Q: A tryptophan sits on a loop at the binding site of this bacterial 5-proFAR isomerase. How does a nanobody fit around it?

Target: MEFRPCIDIHNGKVKQIVGGSLKDAGDQATENFVAEQDAAYFAKLYQKEGIKGGHIILLNPVSSEYYKATREQAEHALRAYPGGLQIGGGVTAENAKEFLDAGASHVIVTSYVFRDGKINYDNLKRLKAAVGREHLVLDLSCRKKEDTYYIVTDRWQKFTDEEVSTVLLDELSSYCDEFLIHAVDVEGKAKGIEKELVKMLGEWGKIPVTYAGGVGSFEDLLELKKLGNNRLNVTIGSALDLFGGPMAYDKVLQYMKKE

Starting nanobody: QVQLQESGGGLVQAGGSLRLSCAASGRTSSIDNIGWFRQAPGKEREFVATVDLSDGRIVYADFVKGRFTLSRDNAKNMVYLQMNSLKPEDTAVYYCGADRLVRGTSSDGVEDYWGQGTQVTVSS

Here is the predicted structure of the unmutated complex.
């Protein structure tokens, strides 16, 4: 199990979304975390420990008045750790190579492929042709419906008819080098992992899978390791002390070294 | 859900002043950016002034040149645009716009909200 840290960038600053998923109630929202340090600081921090496969995410759309500042932060981080980080946010077949040329190991694709309640296989083929599977990460989100996990699209608002199954993962793995899989119902809550999903992903284990959702303690990490057959990588977001959470970064590193 | 309601538009002579107000309601505590945009007839909507609510940083479009000032009243969830030294080319529909960071896919990290707009007409 490897630690896959994140660098989320919004309005030219490193931020972390704090709080629950789609079902948050009322106006008593928790404020998002805003780092004092820039993106390159976190890239160097991860490089110092030899951590590969961390994620830079551009949270501003290309049309935003902040997009230029956000992209500049991301490019500085990529230059600080060449080949060490993956990058996502608005990735298409037309722009993917720019990010690789800037120093990303992989591009992470979400809505170019997963949109409108379906998988866009034409766009997936265009991406594979543009950069090759060895540089592509598929970022998918899933939600449980009647004991079955389905891919969801459009900011988690639309179910697809696509079950997250070994058959689907086998098919999609011919297009990518890694999956990033979000467990939507628990993401951002730090209240435990999606156990049945983790078991299935660990049993499948044919290419790297990074799991995101519900890790808030070292007990959760131990459970992820056991249920995932030690085959899943982990993203820890708002629970990490770098982003204001209770889990110490240094202790996470020590835990991963005992592997 | 976030709802935005503009007020304060109207007809004013060149050189005059107007103050636009935007009342935000609903899930306002999750708003990350809020500000003012405008759309003149036959033109695209353009950025006027916004504030990043995480740090209070305000950004103005170049054409503002110190004539407009964005301010806010956090207790009332109000955002204001004080427009001074108005010119006929400032004639437009002015929109309050907001966004919030949302959990979702890595490529669509914000959700946009728009008011209905308020007409500002500057006569020569």
């Amino acid at each position: 199990m490897e630690f896959r840290p994140c660098i989320d960038i919004h309005n030219g600053k490193v931020k972390q979304i704090v709080g629950g998923s789609l079902k948050d109630a009322g106006d008593q929202a928790t404020e998002n975390f805003v780092a004092e340090q820039d993106a390159a600081y976190f890239a160097k921090l991860y490089q110092k420990e030899g951590i590969k496969g961390g994620h830079i995410i551009l949270l501003n759309p290309v049309s935003s008045e902040y997009y230029k500042a956000t992209r500049e932060q991301a490019e500085h981080a990529l230059r600080a750790y060449p080949g060490g980080l993956q990058i996502g946010g608005g990735v298409t077949a037309e722009n993917a190579k720019e990010f690789l040329d800037a120093g990303a190991s992989h591009v992470i694709v979400t809505s170019y492929v997963f949109r409108d309640g379906k998988i866009n296989y034409d766009n997936l083929k265009r991406l594979k042709a543009a950069v090759g599977r060895e540089h592509l990460v598929l970022d998918l989100s899933c939600r449980k419906k009647e004991d079955t996990y389905y891919i969801v699209t459009d900011r988690w608002q639309k179910f697809t008819d696509e079950e997250v199954s070994t058959v689907l993962l086998d098919e999609l793995s011919s297009y990518c080098d890694e999956f990033l899989i979000h467990a939507v119902d628990v993401e951002g809550k730090a209240k435990g992992i999606e156990k049945e999903l983790v078991k299935m992903l660990g049993e499948w284990g044919k290419i790297p899978v990074t799991y995101a959702g519900g890790v808030g303690s070292f007990e959760d990490l131990l459970e992820l390791k056991k249920l995932g057959n030690n085959r899943l990588n982990v993203t820890i977001g708002s629970a990490l002390d770098l982003f204001g959470g209770p889990m110490a970064y240094d202790k996470v590193l020590q835990y991963m070294k005992k592997e | 859900q976030v709802q935005l309601q503009e007020s304060g538009g109207g007809l004013v002579q060149a050189g005059g002043s107007l103050r636009l107000s935007c009342a935000a309601s609903g899930r306002t505590s999750s708003i990350d950016n809020i500000g003012w945009f405008r759309q003149a007839p036959g033109k695209e909507r353009e950025f006027v002034a916004t504030v990043d609510l995480s740090d209070g940083r305000i950004v103005y479009a170049d054409f503002v040149k110190g004539r407009f000032t964005l301010s806010r009243d956090n207790a009332k969830n109000m955002v204001y645009l004080q427009m001074n030294s108005l010119k006929p080319e400032d004639t437009a529909v002015y929109y309050c716009g907001a966004d919030r960071l949302v959990r979702g896919t890595s490529s669509d990290g914000v959700e946009d909200y728009w008011g209905q707009g308020t007409q500002v007409t500057v006569s020569s």

A: The binder's CDR3 lies against that tryptophan, target W156, while CDR2 meets target N11, K15 and Y66. Numbering is sequential along each chain. All structures and outcomes here are computed, not measured.

Q: What is the predicted effect of R103→L on binding?

A: Negative. In CDR3, arginine rests against target W156. Leucine keeps that contact and adds target I17, G20, S21 and E187, yet fares worse. Losing a positive charge near acidic E187 may be the cost.

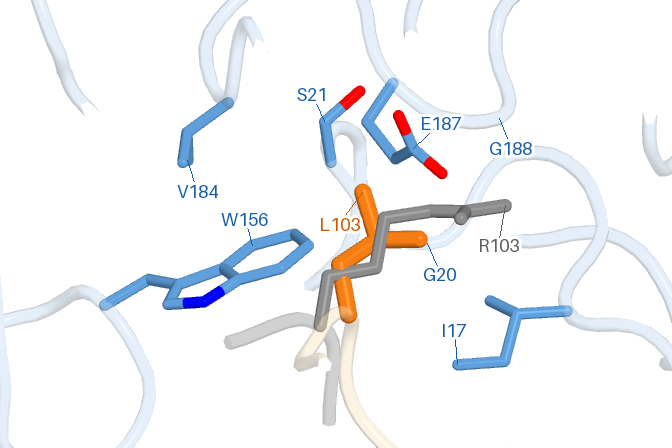
R103→L near target I17, W156 and E187, with the old side chain gray, the new one orange and target residues blue. In every panel, a dashed line is a polar contact in that particular model; a bond that most other predictions lack is treated as absent in the text.

Q: True or false: the L101→V variant is predicted to bind less tightly than the baseline.

A: True. This CDR3 leucine nestles against target H10, I17 and L59. With valine, no reliable binding arrangement emerges, perhaps because the shorter side chain cannot fill that space.

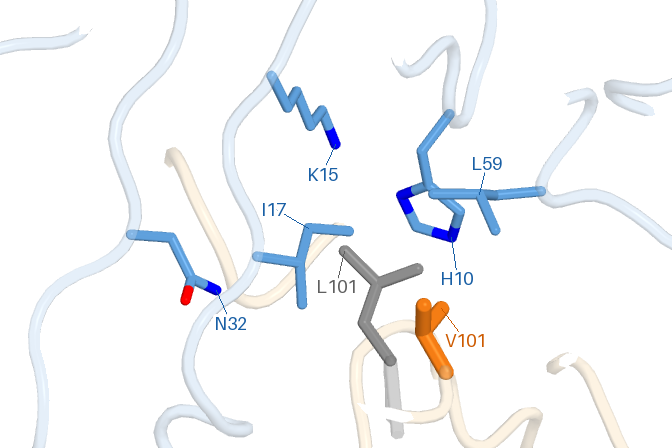
L101→V near target H10, I17 and L59.

Q: Does D99→E strengthen, weaken or preserve binding, by your best estimate?

A: Strengthens it, by this estimate. The CDR3 aspartate only grazes target H10, whereas glutamate hydrogen-bonds to it. The extra methylene seems to supply the reach. This becomes the baseline.

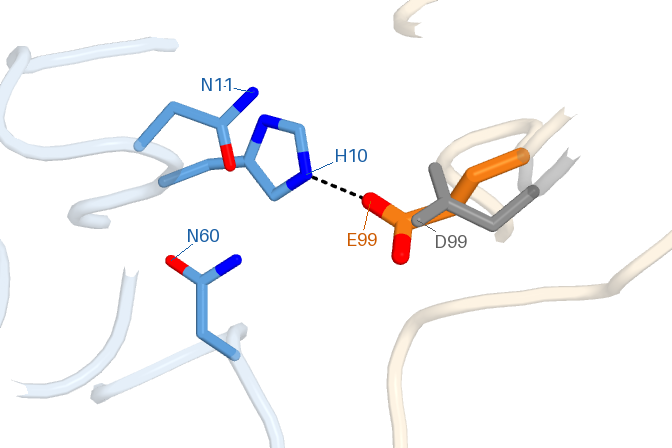
D99→E near target H10, N11 and N60.

Q: Summarise the binding consequence of R57→P + R103→F.

A: Greatly reduced predicted binding. In CDR2, R57 hydrogen-bonds to the backbone of target N11; proline loses that and merely brushes target Y66. In this baseline, R103 forms a salt bridge with target E187. Phenylalanine touches target L22, W156 and E187 but cannot pair charges. Either loss could matter.

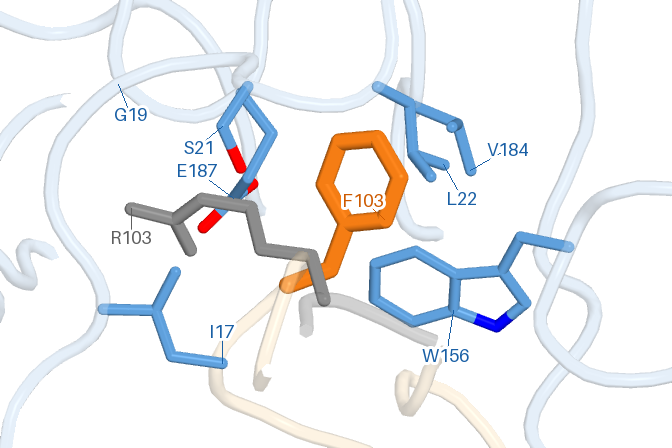
R103→F near target L22, W156 and E187.

Q: I'm considering ordering L101→I + G104→A. Should it bind better or worse than the baseline?

A: Better, as modelled. Isoleucine keeps target H10 and I17 but gives up L59. Further along CDR3, glycine skims target W156, and alanine adds faint contact with target H182 and E187. These contacts don't clearly explain the gain. Both edits carry forward.

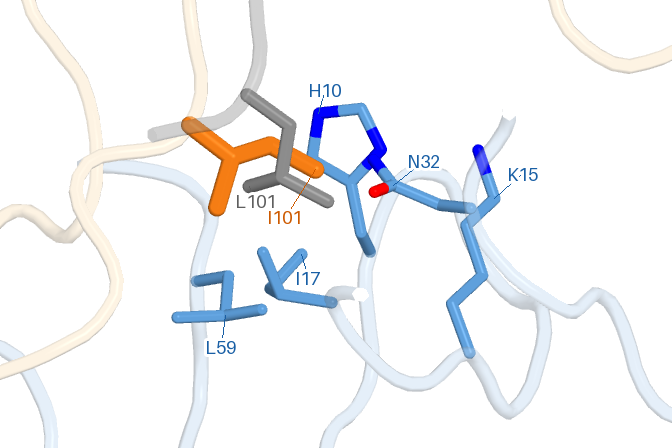
L101→I near target H10, I17 and L59.

Q: What is the expected effect of R100→V + V102→L + V110→I + D112→Y, all in CDR3?

A: Positive. Position 100 loses a faint contact with target S21, while 102 stays against target R155. Position 110 trades target P61 and a backbone hydrogen bond to R155 for target L59. Y112 settles against P61, where aspartate had no stable contact; aromatic rings often suit proline.

The binder also shifts: its I101 gains a backbone hydrogen bond with target G20, and its E111 a salt bridge with target R155. No edit can be credited alone, and all join the baseline.

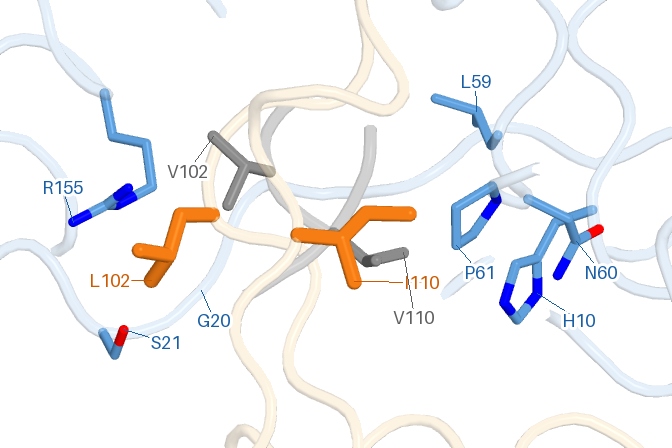
V102→L and V110→I near target L59, P61 and R155.

Q: True or false: D52→Y weakens predicted binding.

A: True, greatly. This CDR2 aspartate hydrogen-bonds to target N11 and forms a salt bridge with target K15. The tyrosine variant has no dependable placement, suggesting this spot needs a compact acid.

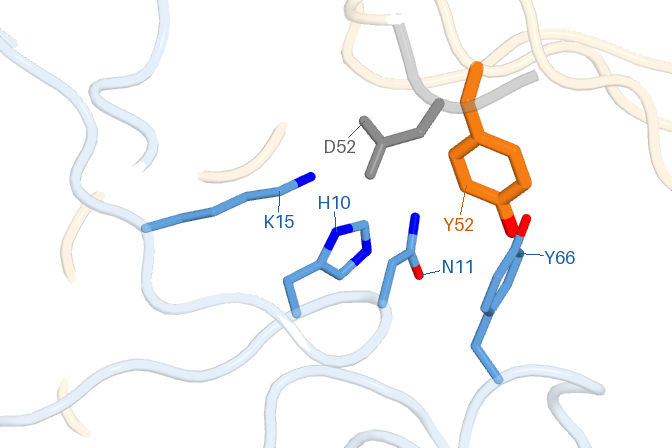
D52→Y near target N11, K15 and Y66.

Q: What is your estimate for D55→Y + V100→L + S107→F + Y112→W?

A: It weakens binding sharply, by this estimate. In the baseline, CDR2's D55 grazes target K13 and V34. In CDR3, V100 has no stable contact, S107 skims target G89, G90 and their neighbours, and Y112 lies against target P61. Every replacement is larger, and the variant cannot be placed with confidence. Crowding is plausible, but the culprit is unclear.

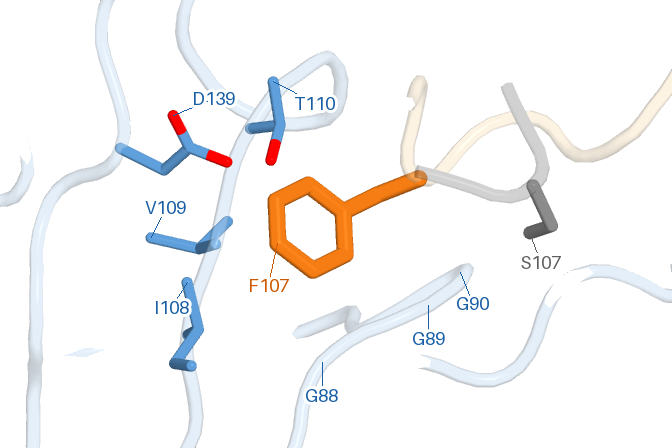
S107→F laid onto the baseline's pose, near target G89, G90 and T110.

Q: Summarise what N33→V does to binding.

A: It greatly reduces predicted binding. The CDR1 asparagine hydrogen-bonds to target N11, whereas valine only brushes target H10 and N11. Its hydrocarbon side chain cannot make that bond, which probably explains the drop.

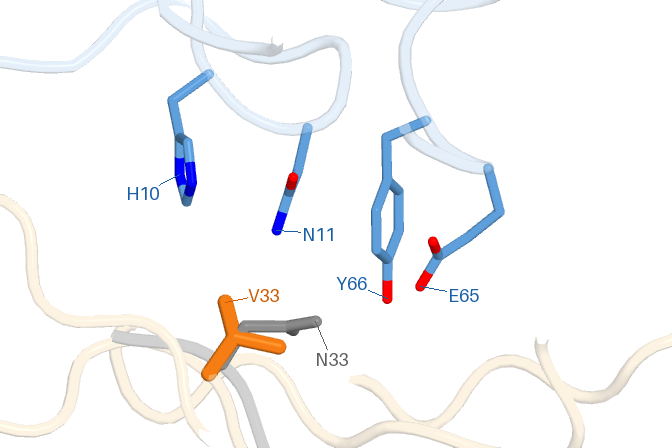
N33→V near target H10, N11 and Y66.

Q: If I order N33→L + E99→Q, should I expect better or worse binding?

A: Much worse, in the prediction. Leucine removes the amide that bonds to target N11, and glutamine takes the charge from the side chain bonding to target H10. No trustworthy complex emerges. Given the valine result, position 33 could account for this, so glutamine's own effect is unknown.

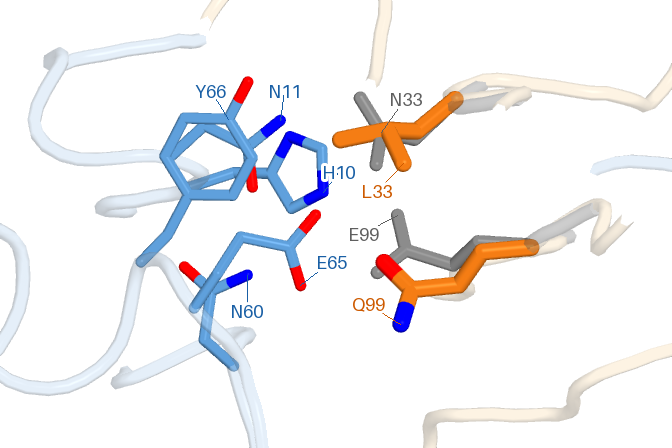
N33→L and E99→Q laid onto the baseline's pose, near target H10 and N11.

Q: A verdict on the predicted effect of L102→V + S106→L?

A: Neutral. In CDR3, valine leaves target R155 and just grazes target G19 and G20. Position 106 moves from light contact with target I57, L58, L59 and T110 to lie against target W156, while binder D108 loses its packing with target S111. Gains and losses may cancel. The baseline stays.

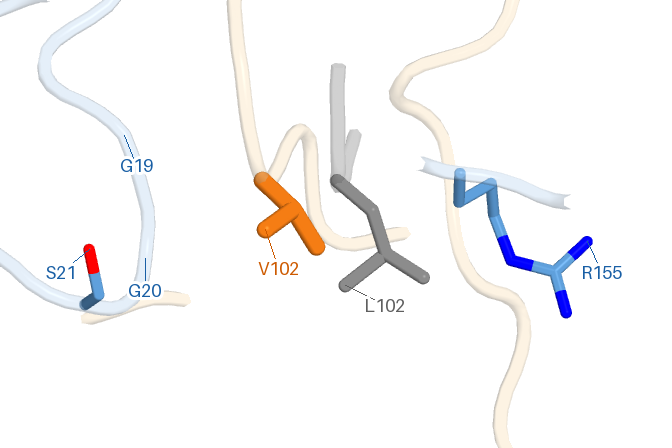
L102→V near target G19, G20 and R155.

Q: True or false: S54→E + G109→P is expected to bind less tightly.

A: True, by a wide margin. CDR2's S54 hydrogen-bonds to target K15, and CDR3's G109 skims target R155. The variant finds no convincing fit. Glutamate may be too long despite its complementary charge, or proline may distort the loop.

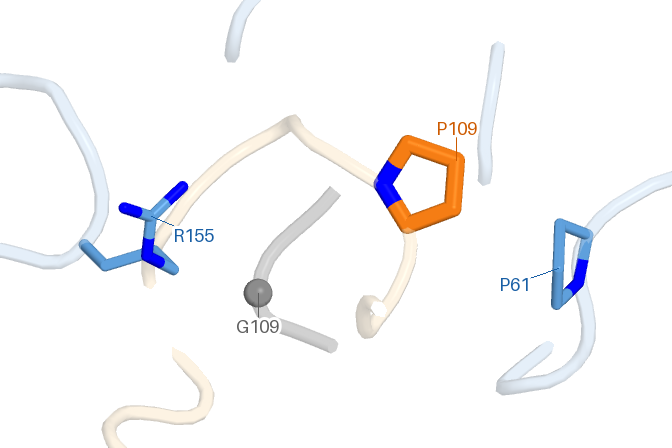
G109→P laid onto the baseline's pose, near target P61 and R155.

Q: Does N33→E + R57→Y + L102→D + I110→V strengthen, weaken or preserve binding?

A: Weakens it greatly, by this estimate. The edits replace both N33 and R57, which hydrogen-bond to target N11, put a charge where leucine meets target R155, and shorten the side chain against target L59. The variant's placement is too uncertain to read new contacts or assign blame.

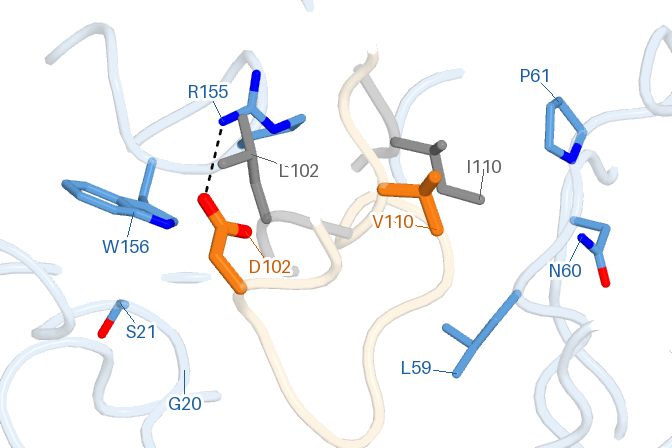
L102→D and I110→V near target L59, P61 and R155.

Q: Summarise the consequence of V59→I.

A: Enhanced predicted binding. This CDR2 valine touches target Y66, and isoleucine reaches target E65 too. Binder N33 gains a hydrogen bond to Y66, framework F37 meets E65, and binder R57 no longer sits near the like charge of target K15. The added carbon appears to tighten this patch. The edit is kept.

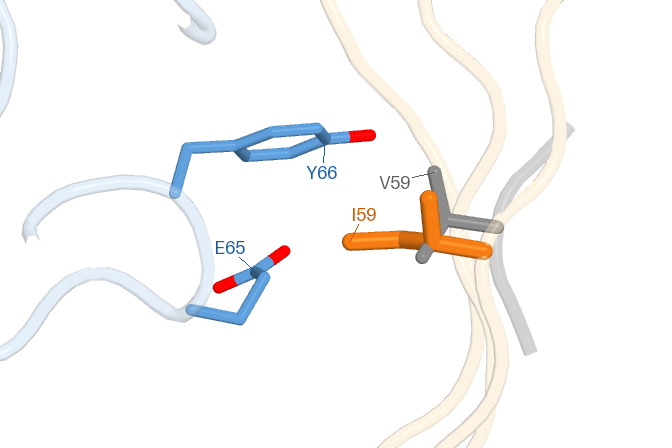
V59→I near target E65 and Y66.

Q: Which design comes out best overall?

A: The one combining V59→I + D99→E + R100→V + L101→I + V102→L + G104→A + V110→I + D112→Y. Its modelled interface is confident, and it is predicted to bind far better than the start.

Final nanobody: QVQLQESGGGLVQAGGSLRLSCAASGRTSSIDNIGWFRQAPGKEREFVATVDLSDGRIIYADFVKGRFTLSRDNAKNMVYLQMNSLKPEDTAVYYCGAEVILRATSSDGIEYYWGQGTQVTVSS

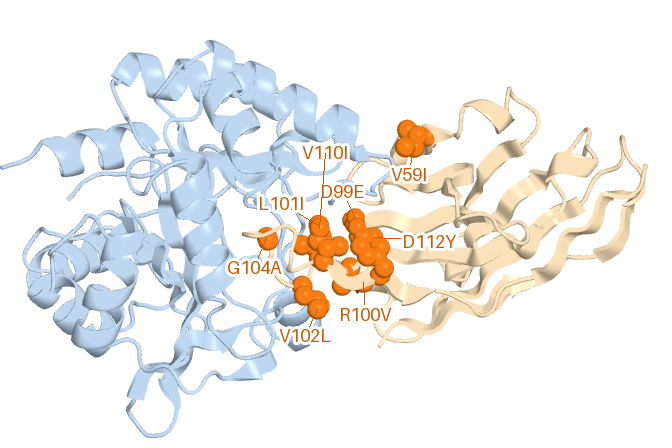
The whole final complex, with the target pale blue, the binder pale orange and side chains that differ from the start as orange spheres.

Q: What does this target want from a binder?

A: The predictions favor well-matched polar partners: aspartate at binder position 52 for target N11 and K15, asparagine at 33 for target N11 or Y66, and glutamate at 99 for target H10. They favor arginine at 103 beside target W156, isoleucine at 59 against target E65 and Y66, and leucine or isoleucine at 101 against target H10 and I17. I110 and Y112, meeting target L59 and P61, have support only as part of a group.

They disfavor valine at 101, tyrosine at 52, and hydrophobic replacements at 33 or 103. Proline at 57 or 109 and phenylalanine at 107 also deserve caution, though each appears only alongside other edits.